# Minibinder variants against a bacterial SET domain-containing protein

The surface covered by this binder, on a bacterial SET domain-containing protein, consisted mainly of the target's C-terminal strand, a turn carrying a proline and acidic side chains, and a patch of tyrosines. The 93-residue minibinder paired its first strand with that C-terminal strand, while its other strands, a loop and a helix met the surroundings.

Target sequence: MLLIRARVGISKIHGFGLIAQEFIPKGTVTWKLVPGFDCLFSEEELQSFPPSVQEQVHHYGHYDPDLNKYVLCSDDARFTNHANEPTELSYGDYSVAARDIHPGEEITCDYGDFAHQFNVLQETR

Starting binder: GPPPRKVYVDIYVRPKNPDDIDDPEARRRFEMYIKFTNVRPSRAREVLRALGIAQGPRPIAEGQLAVKIEVLKEDIEEAIERLREAAIAILRQ

Predicted starting complex, target first:
Amino acid sequence: MLLIRARVGISKIHGFGLIAQEFIPKGTVTWKLVPGFDCLFSEEELQSFPPSVQEQVHHYGHYDPDLNKYVLCSDDARFTNHANEPTELSYGDYSVAARDIHPGEEITCDYGDFAHQFNVLQETR
Amino acid sequence: GPPPRKVYVDIYVRPKNPDDIDDPEARRRFEMYIKFTNVRPSRAREVLRALGIAQGPRPIAEGQLAVKIEVLKEDIEEAIERLREAAIAILRQ
Repeated sequence: MLLIRARVGISKIHGFGLIAQEFIPKGTVTWKLVPGFDCLFSEEELQSFPPSVQEQVHHYGHYDPDLNKYVLCSDDARFTNHANEPTELSYGDYSVAARDIHPGEEITCDYGDFAHQFNVLQETR
Repeated sequence: GPPPRKVYVDIYVRPKNPDDIDDPEARRRFEMYIKFTNVRPSRAREVLRALGIAQGPRPIAEGQLAVKIEVLKEDIEEAIERLREAAIAILRQ
């Protein structure tokens, strides 16, 4: 759930992005996971959805290993684009402004801050 | 015969929630989640013990066990490699 004023707008990076609508000081909590507002899916629930819905969740969402759930933001946070020098730092269940963000600036994150899956072993017994 | 079960060992890593978000070391600490699918608790403990992890795995879903540990960012690649070696040696043989 976004905790700051932002909206979808034209991105200079790619297509649409999340655009700040206010001044956001460094260290401001910009986003927080809110169960009951944000969508949470088990692997089993996700697999029960149509393939097109699974693609949407994989495209706009992320996996939270602490919850063992896929997370889909219910608001415009799902349009946050990647940058190597992002305006946000993500810590799993919340994000903070890495620096001051001015009105009209695009809000970005590093997708590498989300849980990176590494399959170590897969076997049929 | 009975249907085959797929065995998985997966790792997930992400930055740990810091006590102070302005701490210059806030991004150095990571959480590593080790998830075992269709692995017996005793076998999962054997893999974890080989890595020096004393924490026992916990049930997180049907047929799934997990443990969460803290690692430093610079140690992540080595930890993944060591887990892979232990999982192969103990679970695949």

All structures and changes in binding described here came from computational prediction, with nothing measured at the bench. Each round mutated the template, meaning the best design so far, and was judged against it.

## Around the proline turn

Round 1 tested Y12I, and predicted binding was far weaker. Binder Y12, on the first strand, had rested against target Y63, P65, A115 and Q117. The variant could not be placed reliably, so its contacts were unknown, but isoleucine probably lacked the breadth to bridge the target's turn and strand.

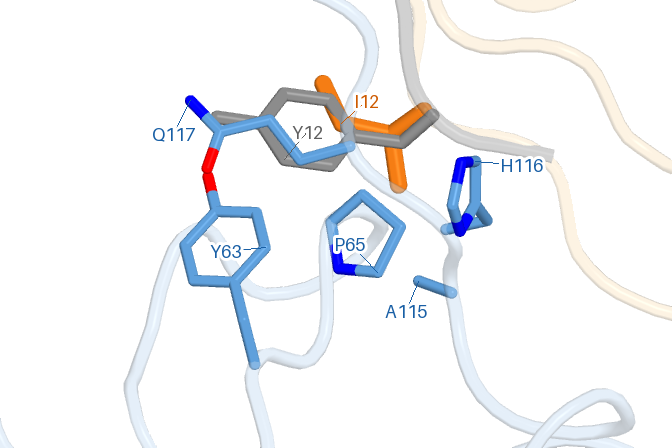
Y12I laid onto the earlier pose near target Y63, P65, A115 and Q117, with the old side chain gray, the new one orange and target residues blue. In every panel, a dashed line is a polar contact in that particular model; the text goes by what most predictions agree on, which may be fewer bonds.

In round 2, Y33H was predicted to be harmless, though it did not replace the template. On the binder's second strand, Y33 had lain against target P65 and D66 and hydrogen-bonded to D66. Histidine kept only the P65 contact, which suggested that the hydrogen bond was dispensable.

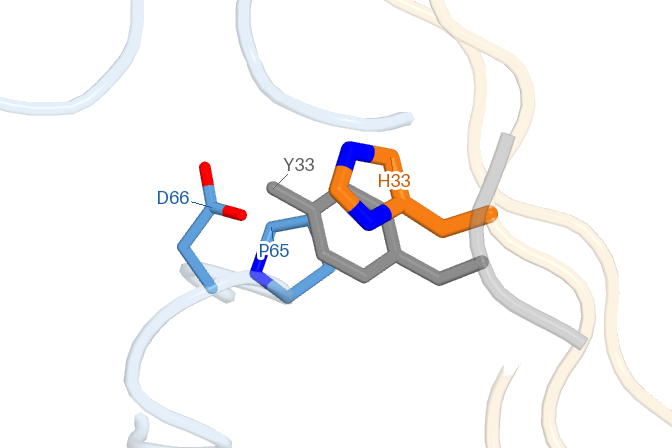
Y33H beside target P65 and D66.

Round 3 combined R27L and K35D, making the design much less likely to bind, by the model. Binder loop residue R27 had touched target L89 and Y91, hydrogen-bonded to the S90 backbone and formed a salt bridge with D113. Binder K35, on the second strand, had hydrogen-bonded to target Y63. No dependable pose emerged. Losing positive charge near an acidic surface may have hurt, but neither mutation was tested alone.

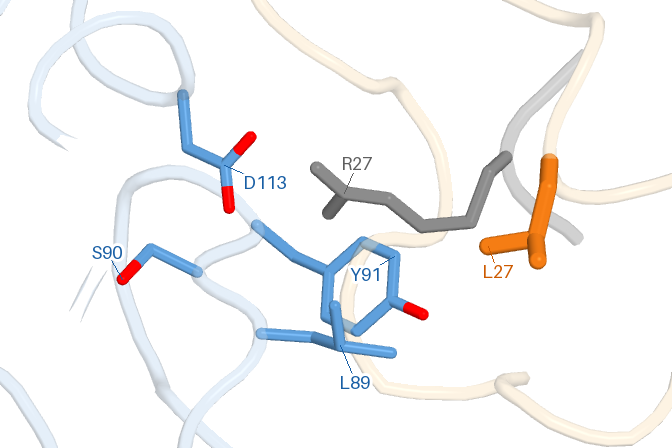
R27L laid onto the earlier pose, with target L89, S90, Y91 and D113.

With Y12T and Y33F in round 4, the modelled interface deteriorated sharply. Threonine removed the ring spanning the target's turn and strand, while phenylalanine removed the hydroxyl available to target D66. The binder's placement became uncertain. Given rounds 1 and 2, Y12T was the likelier cause.

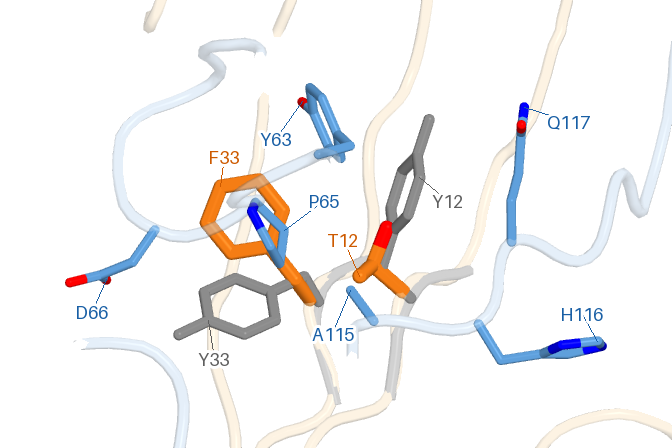
Y12T and Y33F laid onto the earlier pose, with target Y63, P65, D66, A115 and Q117.

## The paired strands and the neighbouring sheet

Round 5 introduced D10N, which left predicted binding about the same and was not kept. On the binder's first strand, D10 had hydrogen-bonded to target Q117 and N119. Asparagine retained the N119 bond, so neither the charge nor the Q117 bond seemed essential.

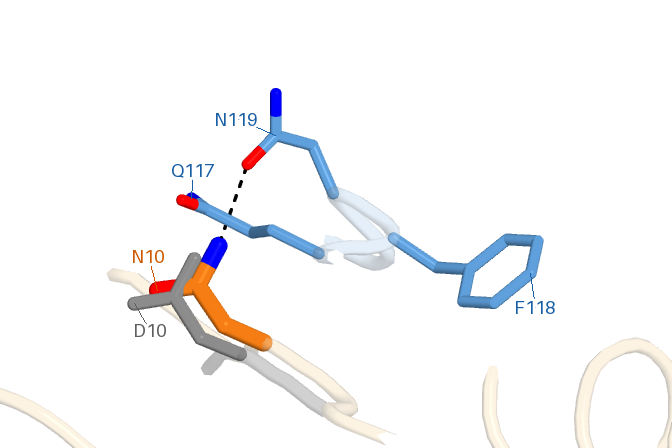
D10N with target Q117, F118 and N119.

A66Q, in round 6, was predicted to improve binding and entered the template. Alanine on the binder's fourth strand had made no consistent contact, whereas glutamine hydrogen-bonded to the backbone of target P65. Its longer polar side chain plausibly explained the gain, even though binder R14 lost its salt bridge to target D64 and its contacts with P65 and G92.

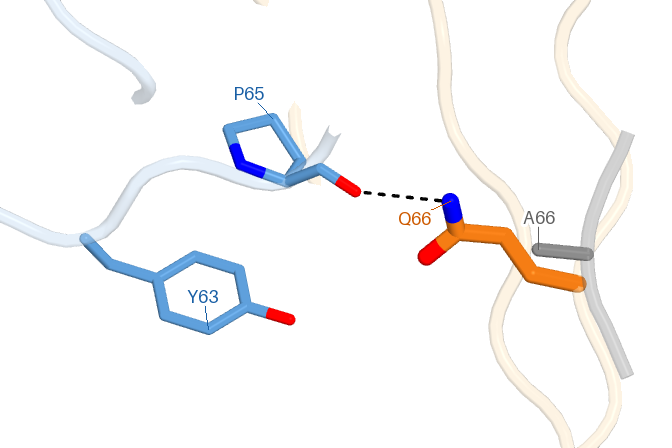
A66Q with target Y63 and P65.

Round 7 paired V13M with I80Q; the modelled interface fared about the same, and the template stood. Binder V13 had shared a backbone hydrogen bond with target H116 and leaned on F118, while methionine only grazed target F114, A115 and H116. On the binder's second helix, Q80 met target F118 as isoleucine had. New contacts elsewhere, including binder I21 with target V96, may have offset the losses.

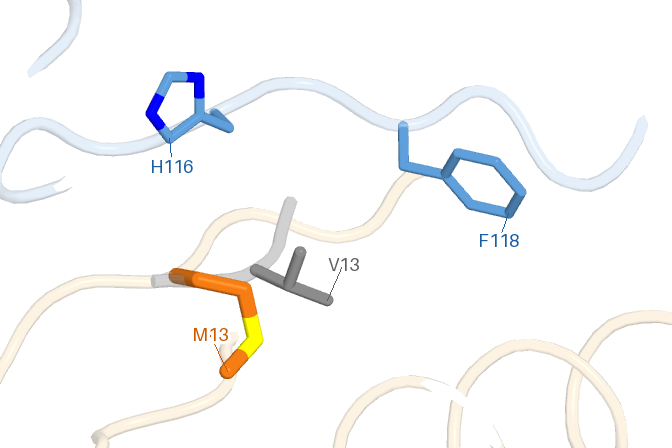
V13M with target H116 and F118.

In round 8, I11Q and L91Y together were predicted to impair binding severely. Binder I11 had held target F118 through both a backbone hydrogen bond and packing, while binder L91, on the second helix, had merely brushed target R125. The variant gave no trustworthy pose. A polar side chain against the phenylalanine was a plausible cause, although L91Y could have contributed.

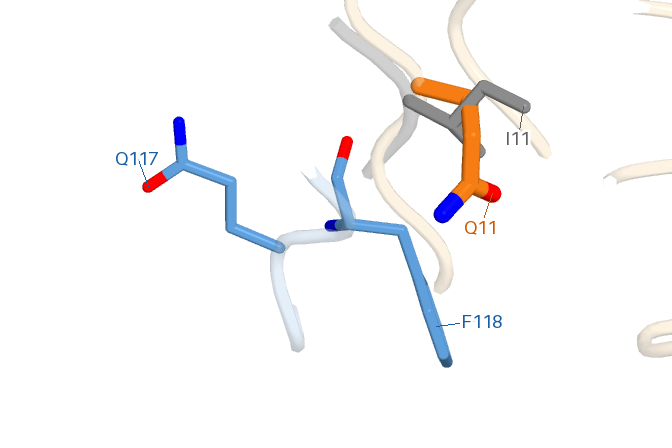
I11Q laid onto the earlier pose, with target Q117 and F118.

Round 9 tried V13L with Y33V, and predicted binding was much weaker. Like methionine before it, binder L13 lost the backbone bond to target H116 and the F118 contact. Binder V33 still touched target P65 but no longer D66, and binder K35 lost its bond to target Y63. Because a similar loss at position 13 had been tolerated, suspicion fell on Y33V, which was not isolated.

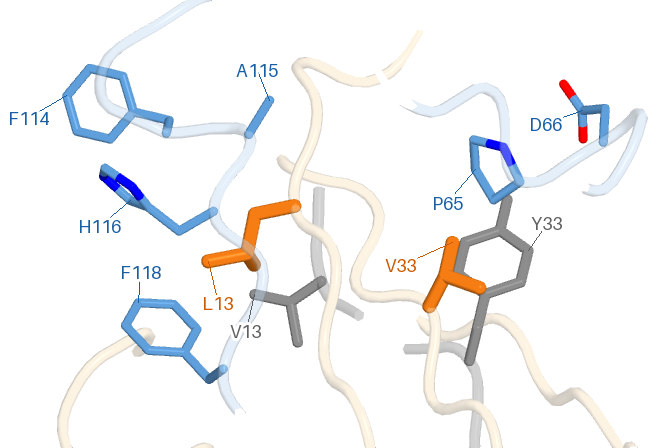
V13L and Y33V with target P65, D66, H116 and F118.

Y33N, alone in round 10, was predicted to be very harmful. Asparagine kept contact with target P65 and lost D66, just as histidine had, so those contacts did not explain the difference. A flat aromatic ring may have covered the proline better than a small amide. Binder I11 also lost its packing against target F118.

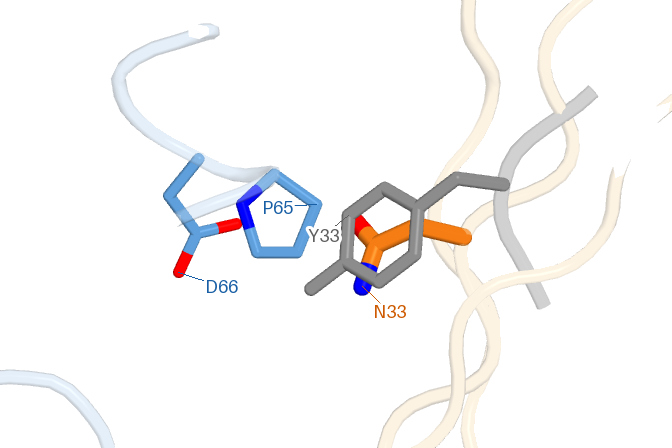
Y33N beside target P65 and D66.

Round 11 made Y8V, and the modelled interface improved, so the mutation was carried forward. Binder Y8 had only skimmed target L121 and Q122, and valine made similarly faint contact with these and N119. The contacts offered no clear explanation; valine's preference for β-strands may have steadied the binder's first strand.

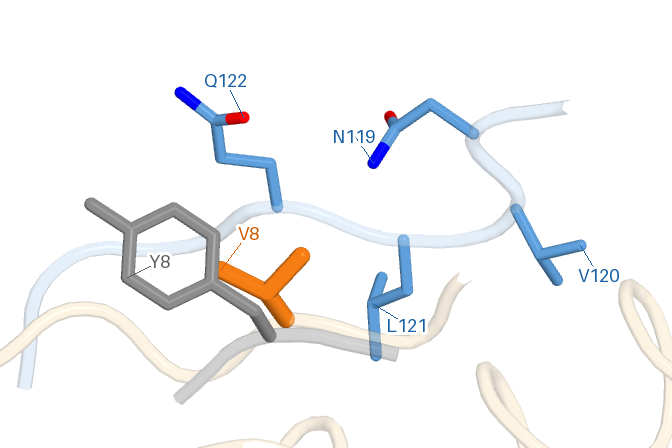
Y8V with target N119, V120, L121 and Q122.

After I11R in round 12, the design was far less likely to bind, by the model. Binder I11 had sat against target F118 and V120, with a backbone bond to F118. Arginine instead met target H62, F114 and A115, bonding to the backbones of the latter two. The pose shifted, and target E123 paired with binder R5 in place of V7. As with glutamine in round 8, a polar side chain seemed ill suited to this hydrophobic site.

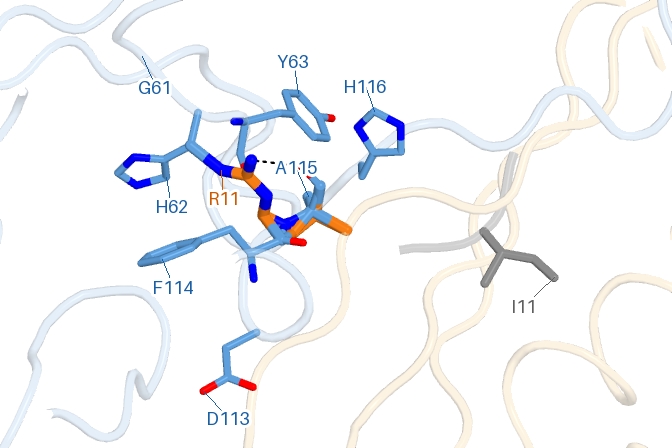
I11R with the old binder laid onto the new pose, near target H62, F114 and A115.

## The tyrosine patch

Round 13 brought N17A and L83V, which together were predicted to be helpful and joined the template. In the binder's loop, N17 had hardly reached target Y91, whereas alanine settled against Y91 and Y94. On the second helix, valine loosened the contact that L83 had made with target V120. Binder R14 also switched its salt bridge from target D66 to D64. A small nonpolar group may have suited the tyrosine rings, but neither mutation could be credited separately.

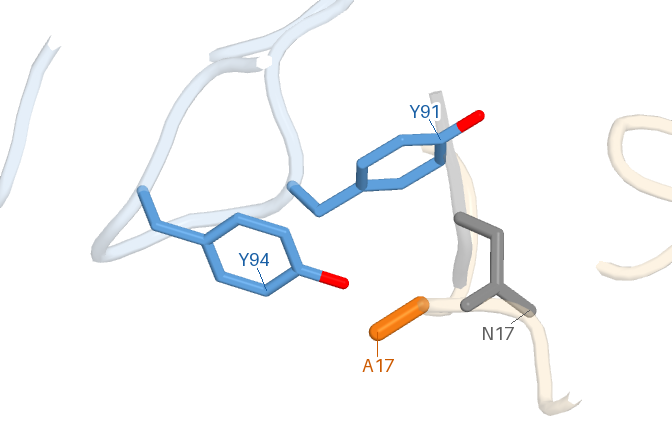
N17A with the old binder laid onto the new pose, beside target Y91 and Y94.

P15Y followed in round 14, and predicted binding was weaker. Binder P15, at the end of the first strand, had nestled against target Y91 and D113. Tyrosine contacted target D110, G112 and D113 and added a backbone bond to G112. However, binder A17 lost target Y94 and binder R27 lost target L89, suggesting that the bulkier residue disturbed the loop's fit on the patch.

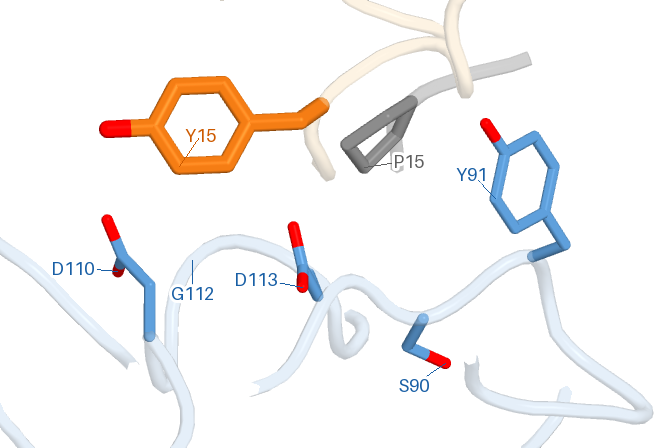
P15Y with target Y91, D110, G112 and D113.

## The middle of the C-terminal strand

Round 15 tested I11V, which made little difference to predicted binding and was not adopted. Valine preserved the backbone bond to target F118 and the packing against V120, while giving up packing against F118. Unlike glutamine and arginine, it remained hydrophobic and β-branched, which probably sufficed to keep the strands aligned.

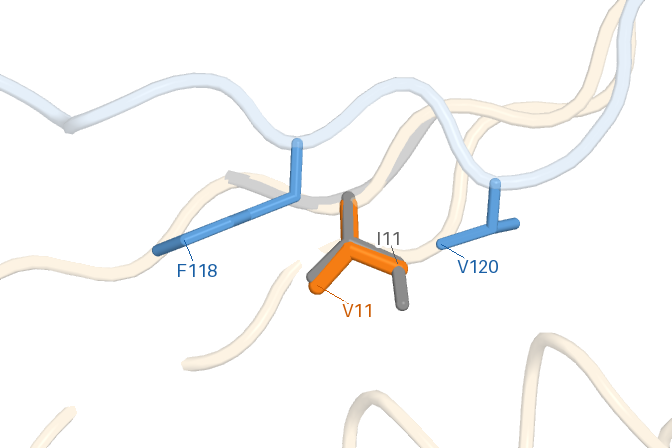
I11V with target F118 and V120.

In round 16, D10N was applied to the newer template and again predicted to be neutral, so aspartate stayed. Either residue hydrogen-bonded to target N119, and the loss of contact between binder K6 and target Q122 carried no evident cost.

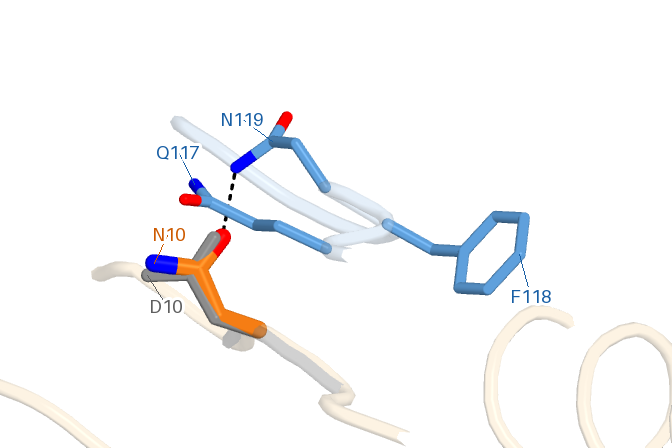
D10N beside target Q117, F118 and N119.

## The whole interface

The best design was the round 13 template, carrying Y8V, N17A, A66Q and L83V. Its predicted binding was far stronger than the starting design's, and its interface was modelled with confidence.

Final binder: GPPPRKVVVDIYVRPKAPDDIDDPEARRRFEMYIKFTNVRPSRAREVLRALGIAQGPRPIAEGQLQVKIEVLKEDIEEAIERVREAAIAILRQ

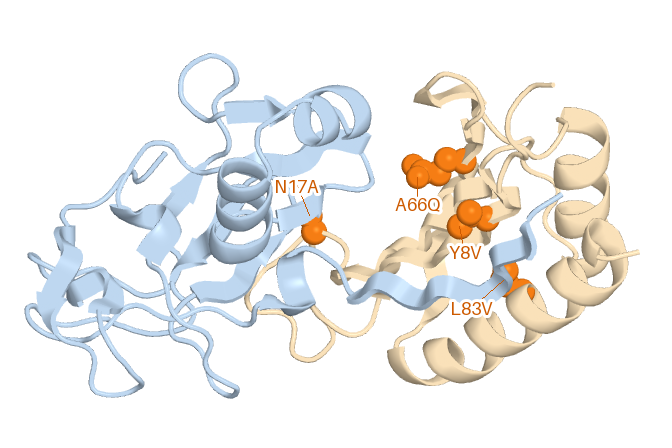
The final complex, with the target pale blue, the binder pale orange and side chains that differ from the start shown as orange spheres.

The predictions favored a binder strand paired along target H116 to R125, with isoleucine or valine at binder position 11 facing target F118 and V120. They favored tyrosine at binder position 12, a ring such as tyrosine or histidine at 33, and glutamine at 66 reaching the target P65 backbone. Valine was preferred to tyrosine at binder position 8, and position 10 accepted aspartate or asparagine. At the tyrosine patch, the model preferred binder P15, along with A17 when accompanied by V83 on the helix.

The binder changes to avoid, by the same predictions, were long polar or charged residues at 11, loss of the ring at 12 or 33, tyrosine at 15, and replacing R27 and K35 together with leucine and aspartate.